Side chains at a minibinder interface with a hotdog fold thioesterase

The target, a hotdog fold thioesterase from Alphaproteobacteria: MSRMPSLAEVNAFFEEAFPGSGARPVITGMREDEAVARLEAGPQHLRPGNYVSGPTQMSLADTVTYVAIFTRIGITPMTVTTSLNMTFLRPLIADVVIAKASLLTLGRTLAVAEVEIRGEDSARPASHAVVTYAIPRKD

The starting design, a minibinder of 68 residues: SLWSRESNGNTADLRRNPDGNFELILIMTRKDGSTMTFTLTFVDADLADVIAFAEESFEFMEALQARQ

Modelled complex:
């Protein structure tokens, strides 16, 4: 019976795969089909005026979707993002950014997730994404 | 096309949708020939802000490609 990896296992995986990445997101929540990442926004994440940059939000959406897939099939390093469909609804000004992914479907070869990104203290999302991953086949 | 870029096999094109919102389509080409498509929609945004966003996004995509 396969089991969902722990938060510690997933965060260790990212630290091992991307050592020394400094202010990278931390996975703070996982349950069946869902993952939550938390990012303390630093200078590399910010545009003039202290807006959280688009690339930061895009990267976070990709990362948290990857983790949502892990909740169903375990840590699977060979999954590859094929599309990121993202809508920027409003400017994001926040010290702490929260991204939550929810799997919409998980098939043999594809996974699709929905992501909402918001400031920790904001009730409304700043951006929304639909992310598609290709899942490698196993013999 | 309102704005476009092409470099290292990657492309970006900014257009205005029929609903009046701006849409940026980025296509990254990986070493193995596969692609990743970014479709970015901006609600109630000014063109100048979207173009600045597009420049940043293209630069991000170029850096992402270089790391694979």
């Amino acid at each position: 019976m396969s089991r969902m990896p722990s938060l510690a296992e997933v965060n260790a995986f990212f630290e091992e795969a991307f050592p020394g990445s400094g202010a990278r997101p931390v996975i703070t929540g996982m349950r069946e089909d869902e993952a939550v990442a938390r990012l303390e926004a630093g200078p590399q994440h910010l545009r003039p005026g202290n807006y959280v940059s688009g690339p930061t939000q895009m990267s976070l959406a990709d990362t948290v979707t990857y983790v949502a897939i892990f909740t169903r099939i375990g840590i699977t390093p060979m999954t590859v993002t094929t599309s990121l469909n993202m809508t920027f609804l409003r400017p994001l000004i926040a010290d702490v950014v929260i991204a939550k992914a929810s799997l919409l479907t998980l098939g043999r070869t594809l996974a699709v997730a929905e992501v909402e990104i918001r400031g920790e203290d904001s009730a409304r999302p700043a951006s929304h994404a639909v992310v598609t991953y290709a899942i490698p086949r196993k013999d | 096309s309102l704005w476009s870029r092409e470099s290292n096999g990657n492309t970006a094109d900014l257009r205005r949708n029929p609903d009046g919102n701006f849409e940026l389509i980025l296509i990254m080409t990986r070493k193995d020939g596969s692609t990743m498509t970014f479709t970015l929609t901006f609600v109630d945004a000014d063109l100048a802000d979207v173009i600045a966003f597009a420049e940043e996004s293209f630069e991000f995509m170029e850096a992402l490609q270089a790391r694979q």

The site centered on a target strand running from V80 to F88, together with P55, M58 and S59 on a nearby helix and the loop residues R47 and L89. The binder laid its fourth strand alongside that target strand, with binder T37, T39, T41 and the adjoining loop residue V43 making backbone hydrogen bonds to target T82, L84, M86 and F88. Side chains from the binder's third and fourth strands and its first helix completed the interface.

Every structure and binding effect described here was predicted by computation, not measured. Each candidate was built on the current lead, meaning the best design up to that point, and compared with it.

Candidate 1. F60L altered the binder's helix, where F60 rested against target P55, M58 and S59. The predicted outcome was a large loss of binding, and the starting design remained the current lead. L60 reached only target P55, and several neighboring contacts rearranged. Leucine is hydrophobic too, so the likely problem was that it could not cover the target helix as the broad phenyl ring had.

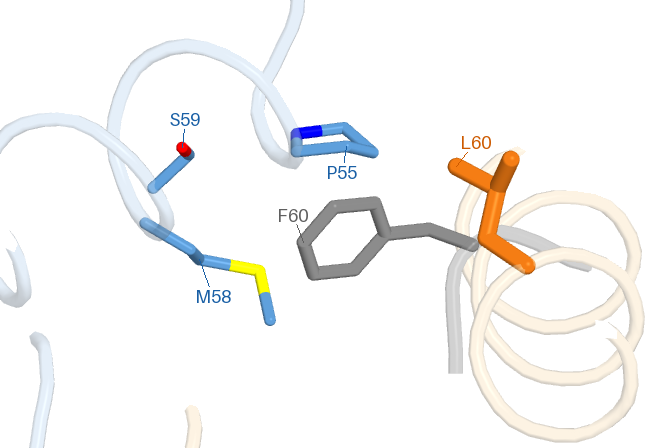
F60L beside target P55, M58 and S59, with the old side chain in gray, the new one in orange and the target's residues in blue. Each close-up shows one of several predicted models, with close polar atoms joined by dashes; some don't hold up in repeat predictions, and the text doesn't count them.

Candidate 2. M36H replaced a methionine on the binder's fourth strand that lay against target T81. The binder bearing it was predicted to stick less well than the current lead and was set aside. H36 hydrogen-bonded to target T81 and touched T82 and S83 as well. Added contacts need not help: the cost of drawing a polar ring out of water may have outweighed them.

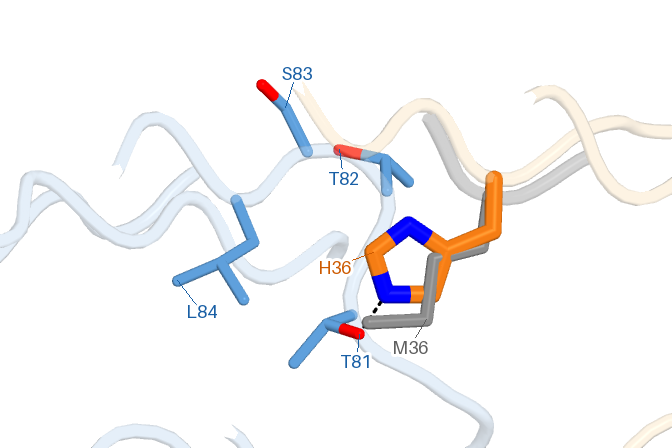
M36H with target T81, T82, S83 and L84.

Candidate 3. M36V put a short, branched side chain in place of the same methionine beside target T81. Modelled binding was probably looser than that of the current lead, so methionine stayed. V36 touched target T81 and T82, and no missing contact explained the decline. Valine may simply have offered too little nonpolar surface.

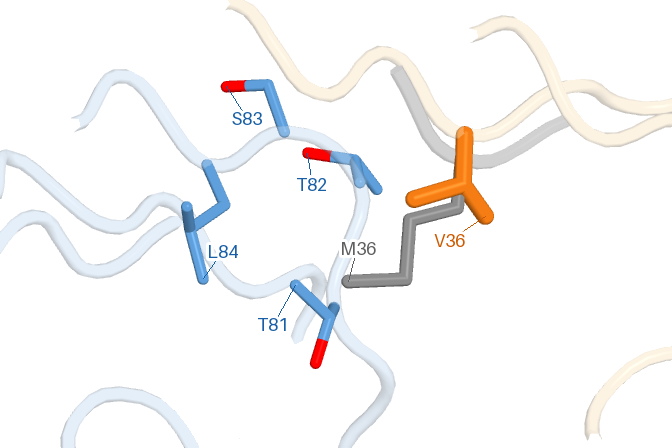
M36V alongside the target strand from T81 to L84.

Candidate 4. F38H changed a ring on the binder's fourth strand that sat against target M58 and L84. The computed verdict was a severe impairment of binding, and the substitution was dropped. H38 kept the same partners, although binder F60 lost touch with target M58. Methionine and leucine offer a greasy surface, which probably suited the smaller, more polar imidazole poorly.

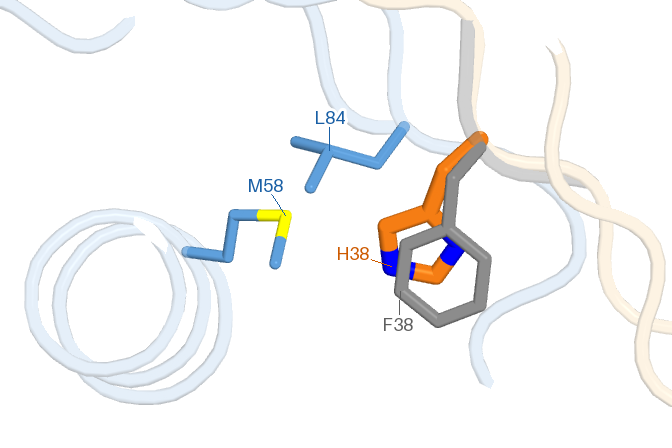
F38H with target M58 and L84.

Candidate 5. E56Y replaced a glutamate on the binder's helix that touched target R47 and P55 and formed a salt bridge with that arginine. Placed in the current lead, it shifted predicted binding very unfavorably and was not kept. Y56 met only target P55, and binder F60 lost its contact with target S59. Removal of the charge pair was the likeliest cause, perhaps compounded by the ring's bulk.

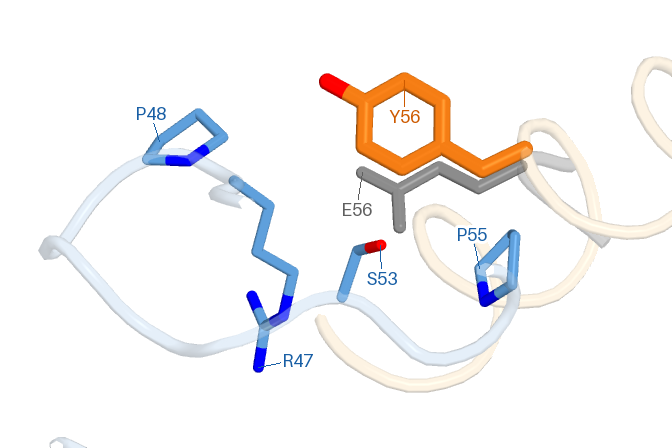
E56Y with target R47, P48, S53 and P55.

Candidate 6. F38G removed the binder side chain that lay on target M58 and L84. For this variant, predicted binding deteriorated sharply, and the current lead stood. The binder could not be placed on the target with confidence, so no new contacts could be described. Glycine supplies no hydrophobic side chain and tends to destabilize strands, and either effect could have contributed.

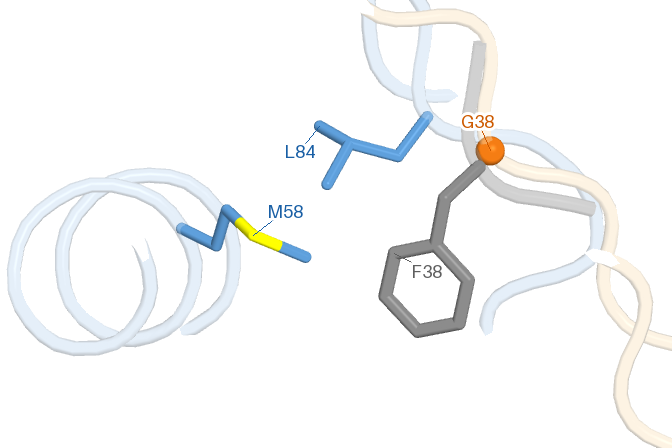
The site of F38G, with target M58 and L84.

Candidate 7. R30W changed the binder's third strand, where R30 hydrogen-bonded to the backbone of target T81. The computed result was a loss of binding, so arginine was retained. W30 only grazed target V80, and the hydrogen bond was gone. A long, flexible arginine could presumably deliver a donor to that backbone where a rigid indole could not.

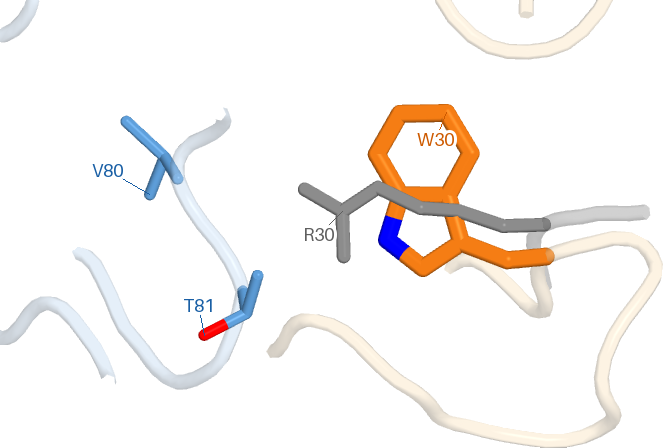
R30W near target V80 and T81.

Candidate 8. V43Y altered the binder loop residue that paired with the backbone of target F88 and leaned on target L89. The binder carrying it was expected to hold the target less well than the current lead and was not taken forward. Y43 preserved the backbone pairing but touched target T87 instead of L89. The compact, hydrophobic match between valine and leucine was probably worth more than its replacement.

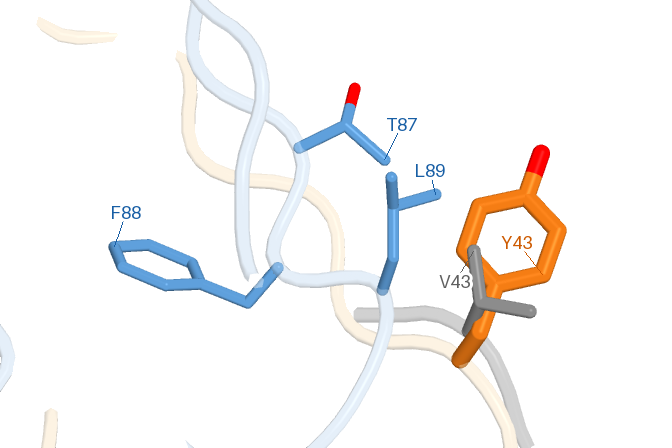
V43Y with target T87, F88 and L89.

Candidate 9. F38Y added a hydroxyl to the binder ring that contacted target M58 and L84. Predicted binding was about indistinguishable from that of the current lead, which kept its place. Y38 rested on the same target residues. Taken with the histidine and glycine results, this suggested that the position needed a large, mostly nonpolar ring and could tolerate a polar tip.

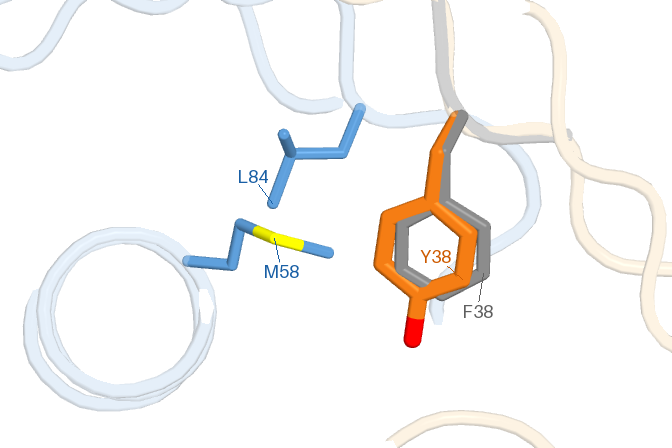
F38Y beside target M58 and L84.

Candidate 10. L40W enlarged a residue on the binder's fourth strand that nestled against target M58 and F88. The modelled verdict was impaired binding, and leucine stayed. W40 kept those partners and also reached target G54, Q57, M86, T87 and S127. However, binder T41 lost contact with target T87, binder F60 lost target S59, and binder T39 traded its packing on target N85 for a hydrogen bond. The indole may have crowded an already well-filled space.

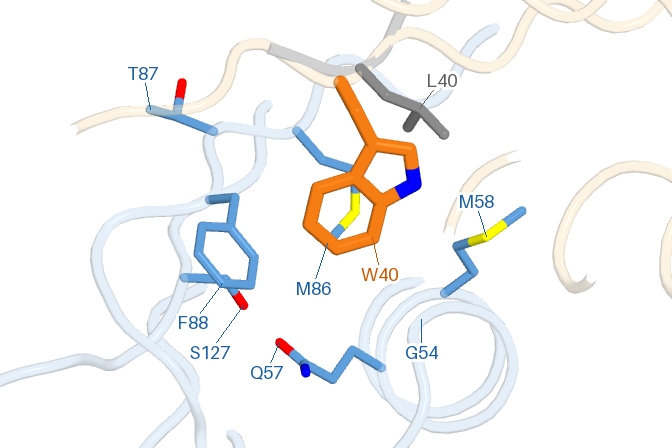
L40W among target G54, Q57, M58, M86, T87, F88 and S127.

Candidate 11. E56G removed the binder glutamate that touched target P55 and paired with target R47. Introduced into the current lead, it moved computed binding unfavorably and was discarded. G56 scarcely brushed target P55 and made no salt bridge. Glycine can also weaken a helix, but losses with both a large and a tiny replacement pointed to the missing negative charge.

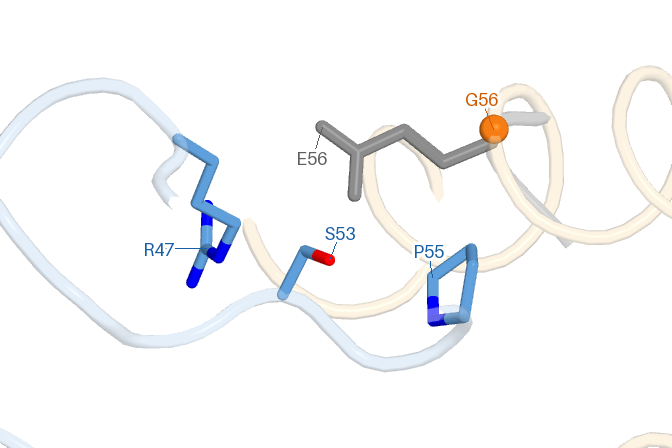
E56G with target R47, S53 and P55.

Candidate 12. F53Y added a hydroxyl to a ring on the binder's helix that lay against target G54 and F88. For this variant, predicted binding improved, and it became the current lead. Y53 stayed on target G54 but met R47 instead of F88, while binder E56 ceased to pack against that arginine. Tyrosine's polar tip may have suited the surroundings of a charged residue better, although no new hydrogen bond appeared.

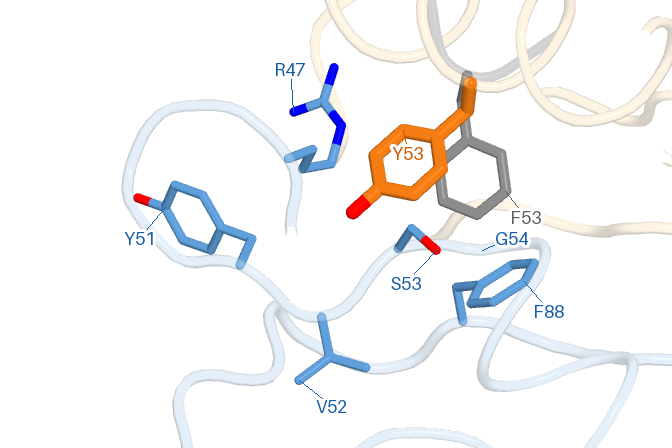
F53Y with target R47, Y51, V52, S53, G54 and F88.

Candidate 13. F42Y added a hydroxyl to a ring on the binder's fourth strand that rested on target F88. The predicted outcome was a large gain in binding, making F42Y/F53Y the current lead. Y42 still lay against target F88, and binder E56 lost its contact with target P55. These contacts did not explain the gain. One possibility was that tyrosine preserved the aromatic packing while presenting a more favorable edge to water.

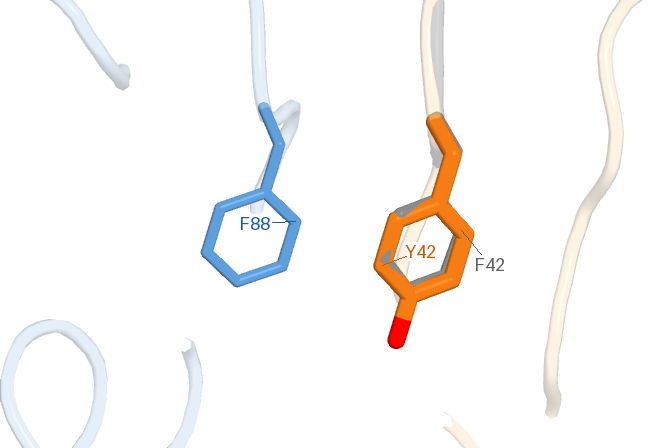
F42Y beside target F88.

Candidate 14. Y53D put an acidic side chain on the binder's helix, where Y53 now rested against target R47. The resulting binder was predicted to stick less well than the current lead, so tyrosine was kept. D53 hydrogen-bonded to the backbone of target G54, and binder E56 regained target P55. The aspartate neither packed against target R47 nor formed a salt bridge with it, suggesting that a ring's reach and surface mattered more here than opposite charge.

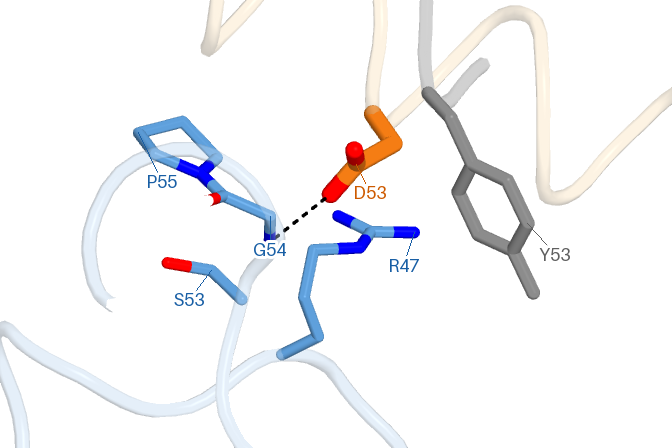
Y53D with target R47, S53, G54 and P55.

Candidate 15. Y42E exchanged the binder tyrosine lying on target F88 for glutamate. Modelled binding was probably far looser than that of the current lead, and the substitution was rejected. E42 still touched target F88, while binder Y53 switched from target R47 to F88. A carboxylate was probably a poor partner for a phenyl ring, which implied that polarity alone had not been tyrosine's advantage.

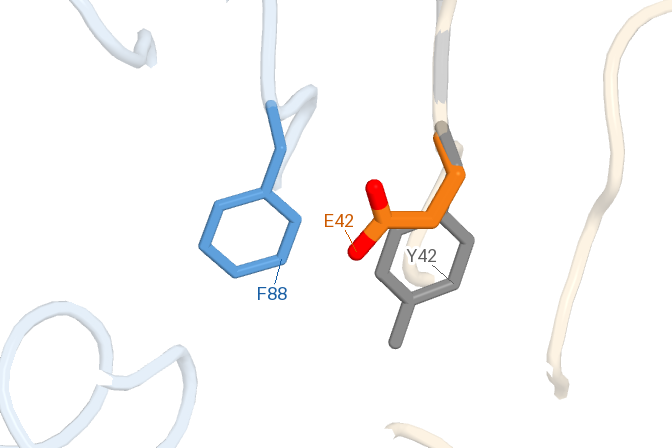
Y42E beside target F88.

Candidate 16. M36Y placed an aromatic ring where the binder's methionine contacted target T81. The computed verdict was no real change in binding, and the current lead kept M36. Y36 spread along target T81, T82, S83 and L84 without evident benefit. Compared with histidine and valine, tyrosine may have supplied enough reach and nonpolar surface to stand in for methionine.

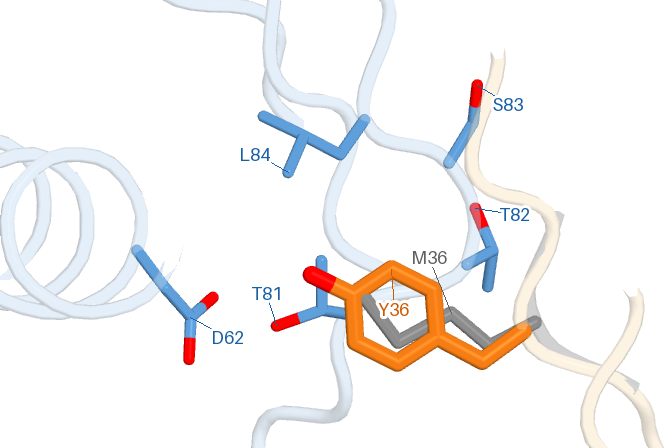
M36Y with target D62, T81, T82, S83 and L84.

Candidate 17. F38Y was tried again, now in the F42Y/F53Y binder, where F38 still sat on target M58 and L84. It left predicted binding about where it had been and was not carried forward. Y38 kept the same partners. In both backgrounds, the ring appeared to do the work while the hydroxyl added little.

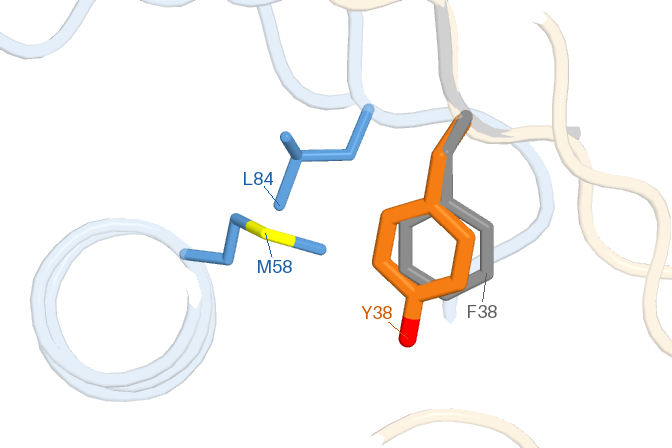
F38Y in the F42Y/F53Y binder, with target M58 and L84.

Candidate 18. L40A shortened the binder leucine that contacted target M58 and F88. For this variant, binding was expected to deteriorate, and the current lead was unchanged. A40 touched target F88 but no longer reached M58, and binder T39 hydrogen-bonded to target N85 instead of packing against it. Alanine probably underfilled the space that tryptophan had crowded.

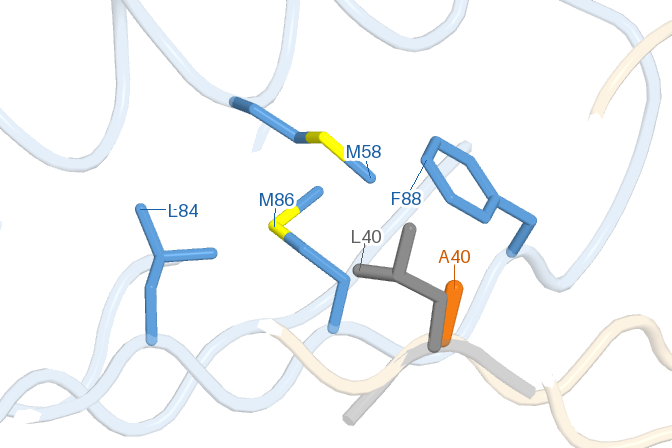
L40A with target M58, L84, M86 and F88.

The best design overall carried F42Y/F53Y: SLWSRESNGNTADLRRNPDGNFELILIMTRKDGSTMTFTLTYVDADLADVIAYAEESFEFMEALQARQ

It was predicted to bind far better than the starting design, and its interface was modelled with confidence.

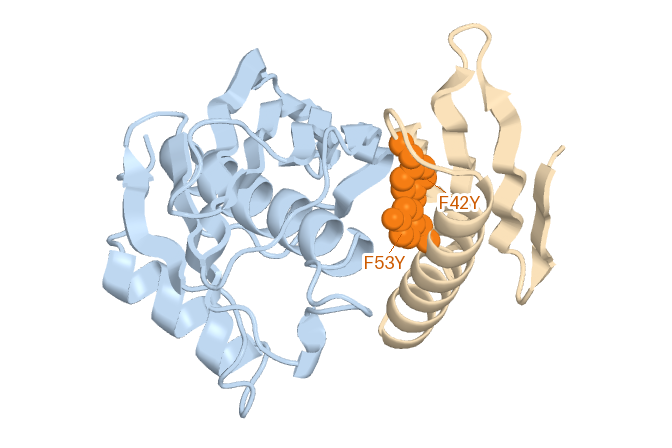
The whole final complex, with the target in pale blue, the binder in pale orange and the side chains of binder Y42 and Y53 as orange spheres.

The predictions favored a binder that paired its backbone with the target strand from T82 to F88 and covered the adjacent hydrophobic surface with side chains of fitting size. Binder T37, T39, T41 and V43 supplied the pairing, although the threonines were never varied. Around target M58, the preferred binder residues were phenylalanine or tyrosine at 38, a medium-sized leucine at 40 and phenylalanine at 60. Tyrosine did best at binder position 42, against target F88, and at binder position 53, against target R47.

Elsewhere on the binder, the predictions favored glutamate at 56 for the salt bridge with target R47, arginine at 30 for the backbone of target T81, methionine or tyrosine at 36, and a compact valine at 43 beside target L89. They argued against shrinking the hydrophobic side chains, replacing the interface rings with histidine or acidic residues, adding bulky rings at binder positions 40 and 43, and giving up the polar interactions of binder R30 and E56. Extra contacts were no substitute for a side chain whose size and polarity matched its part of the target.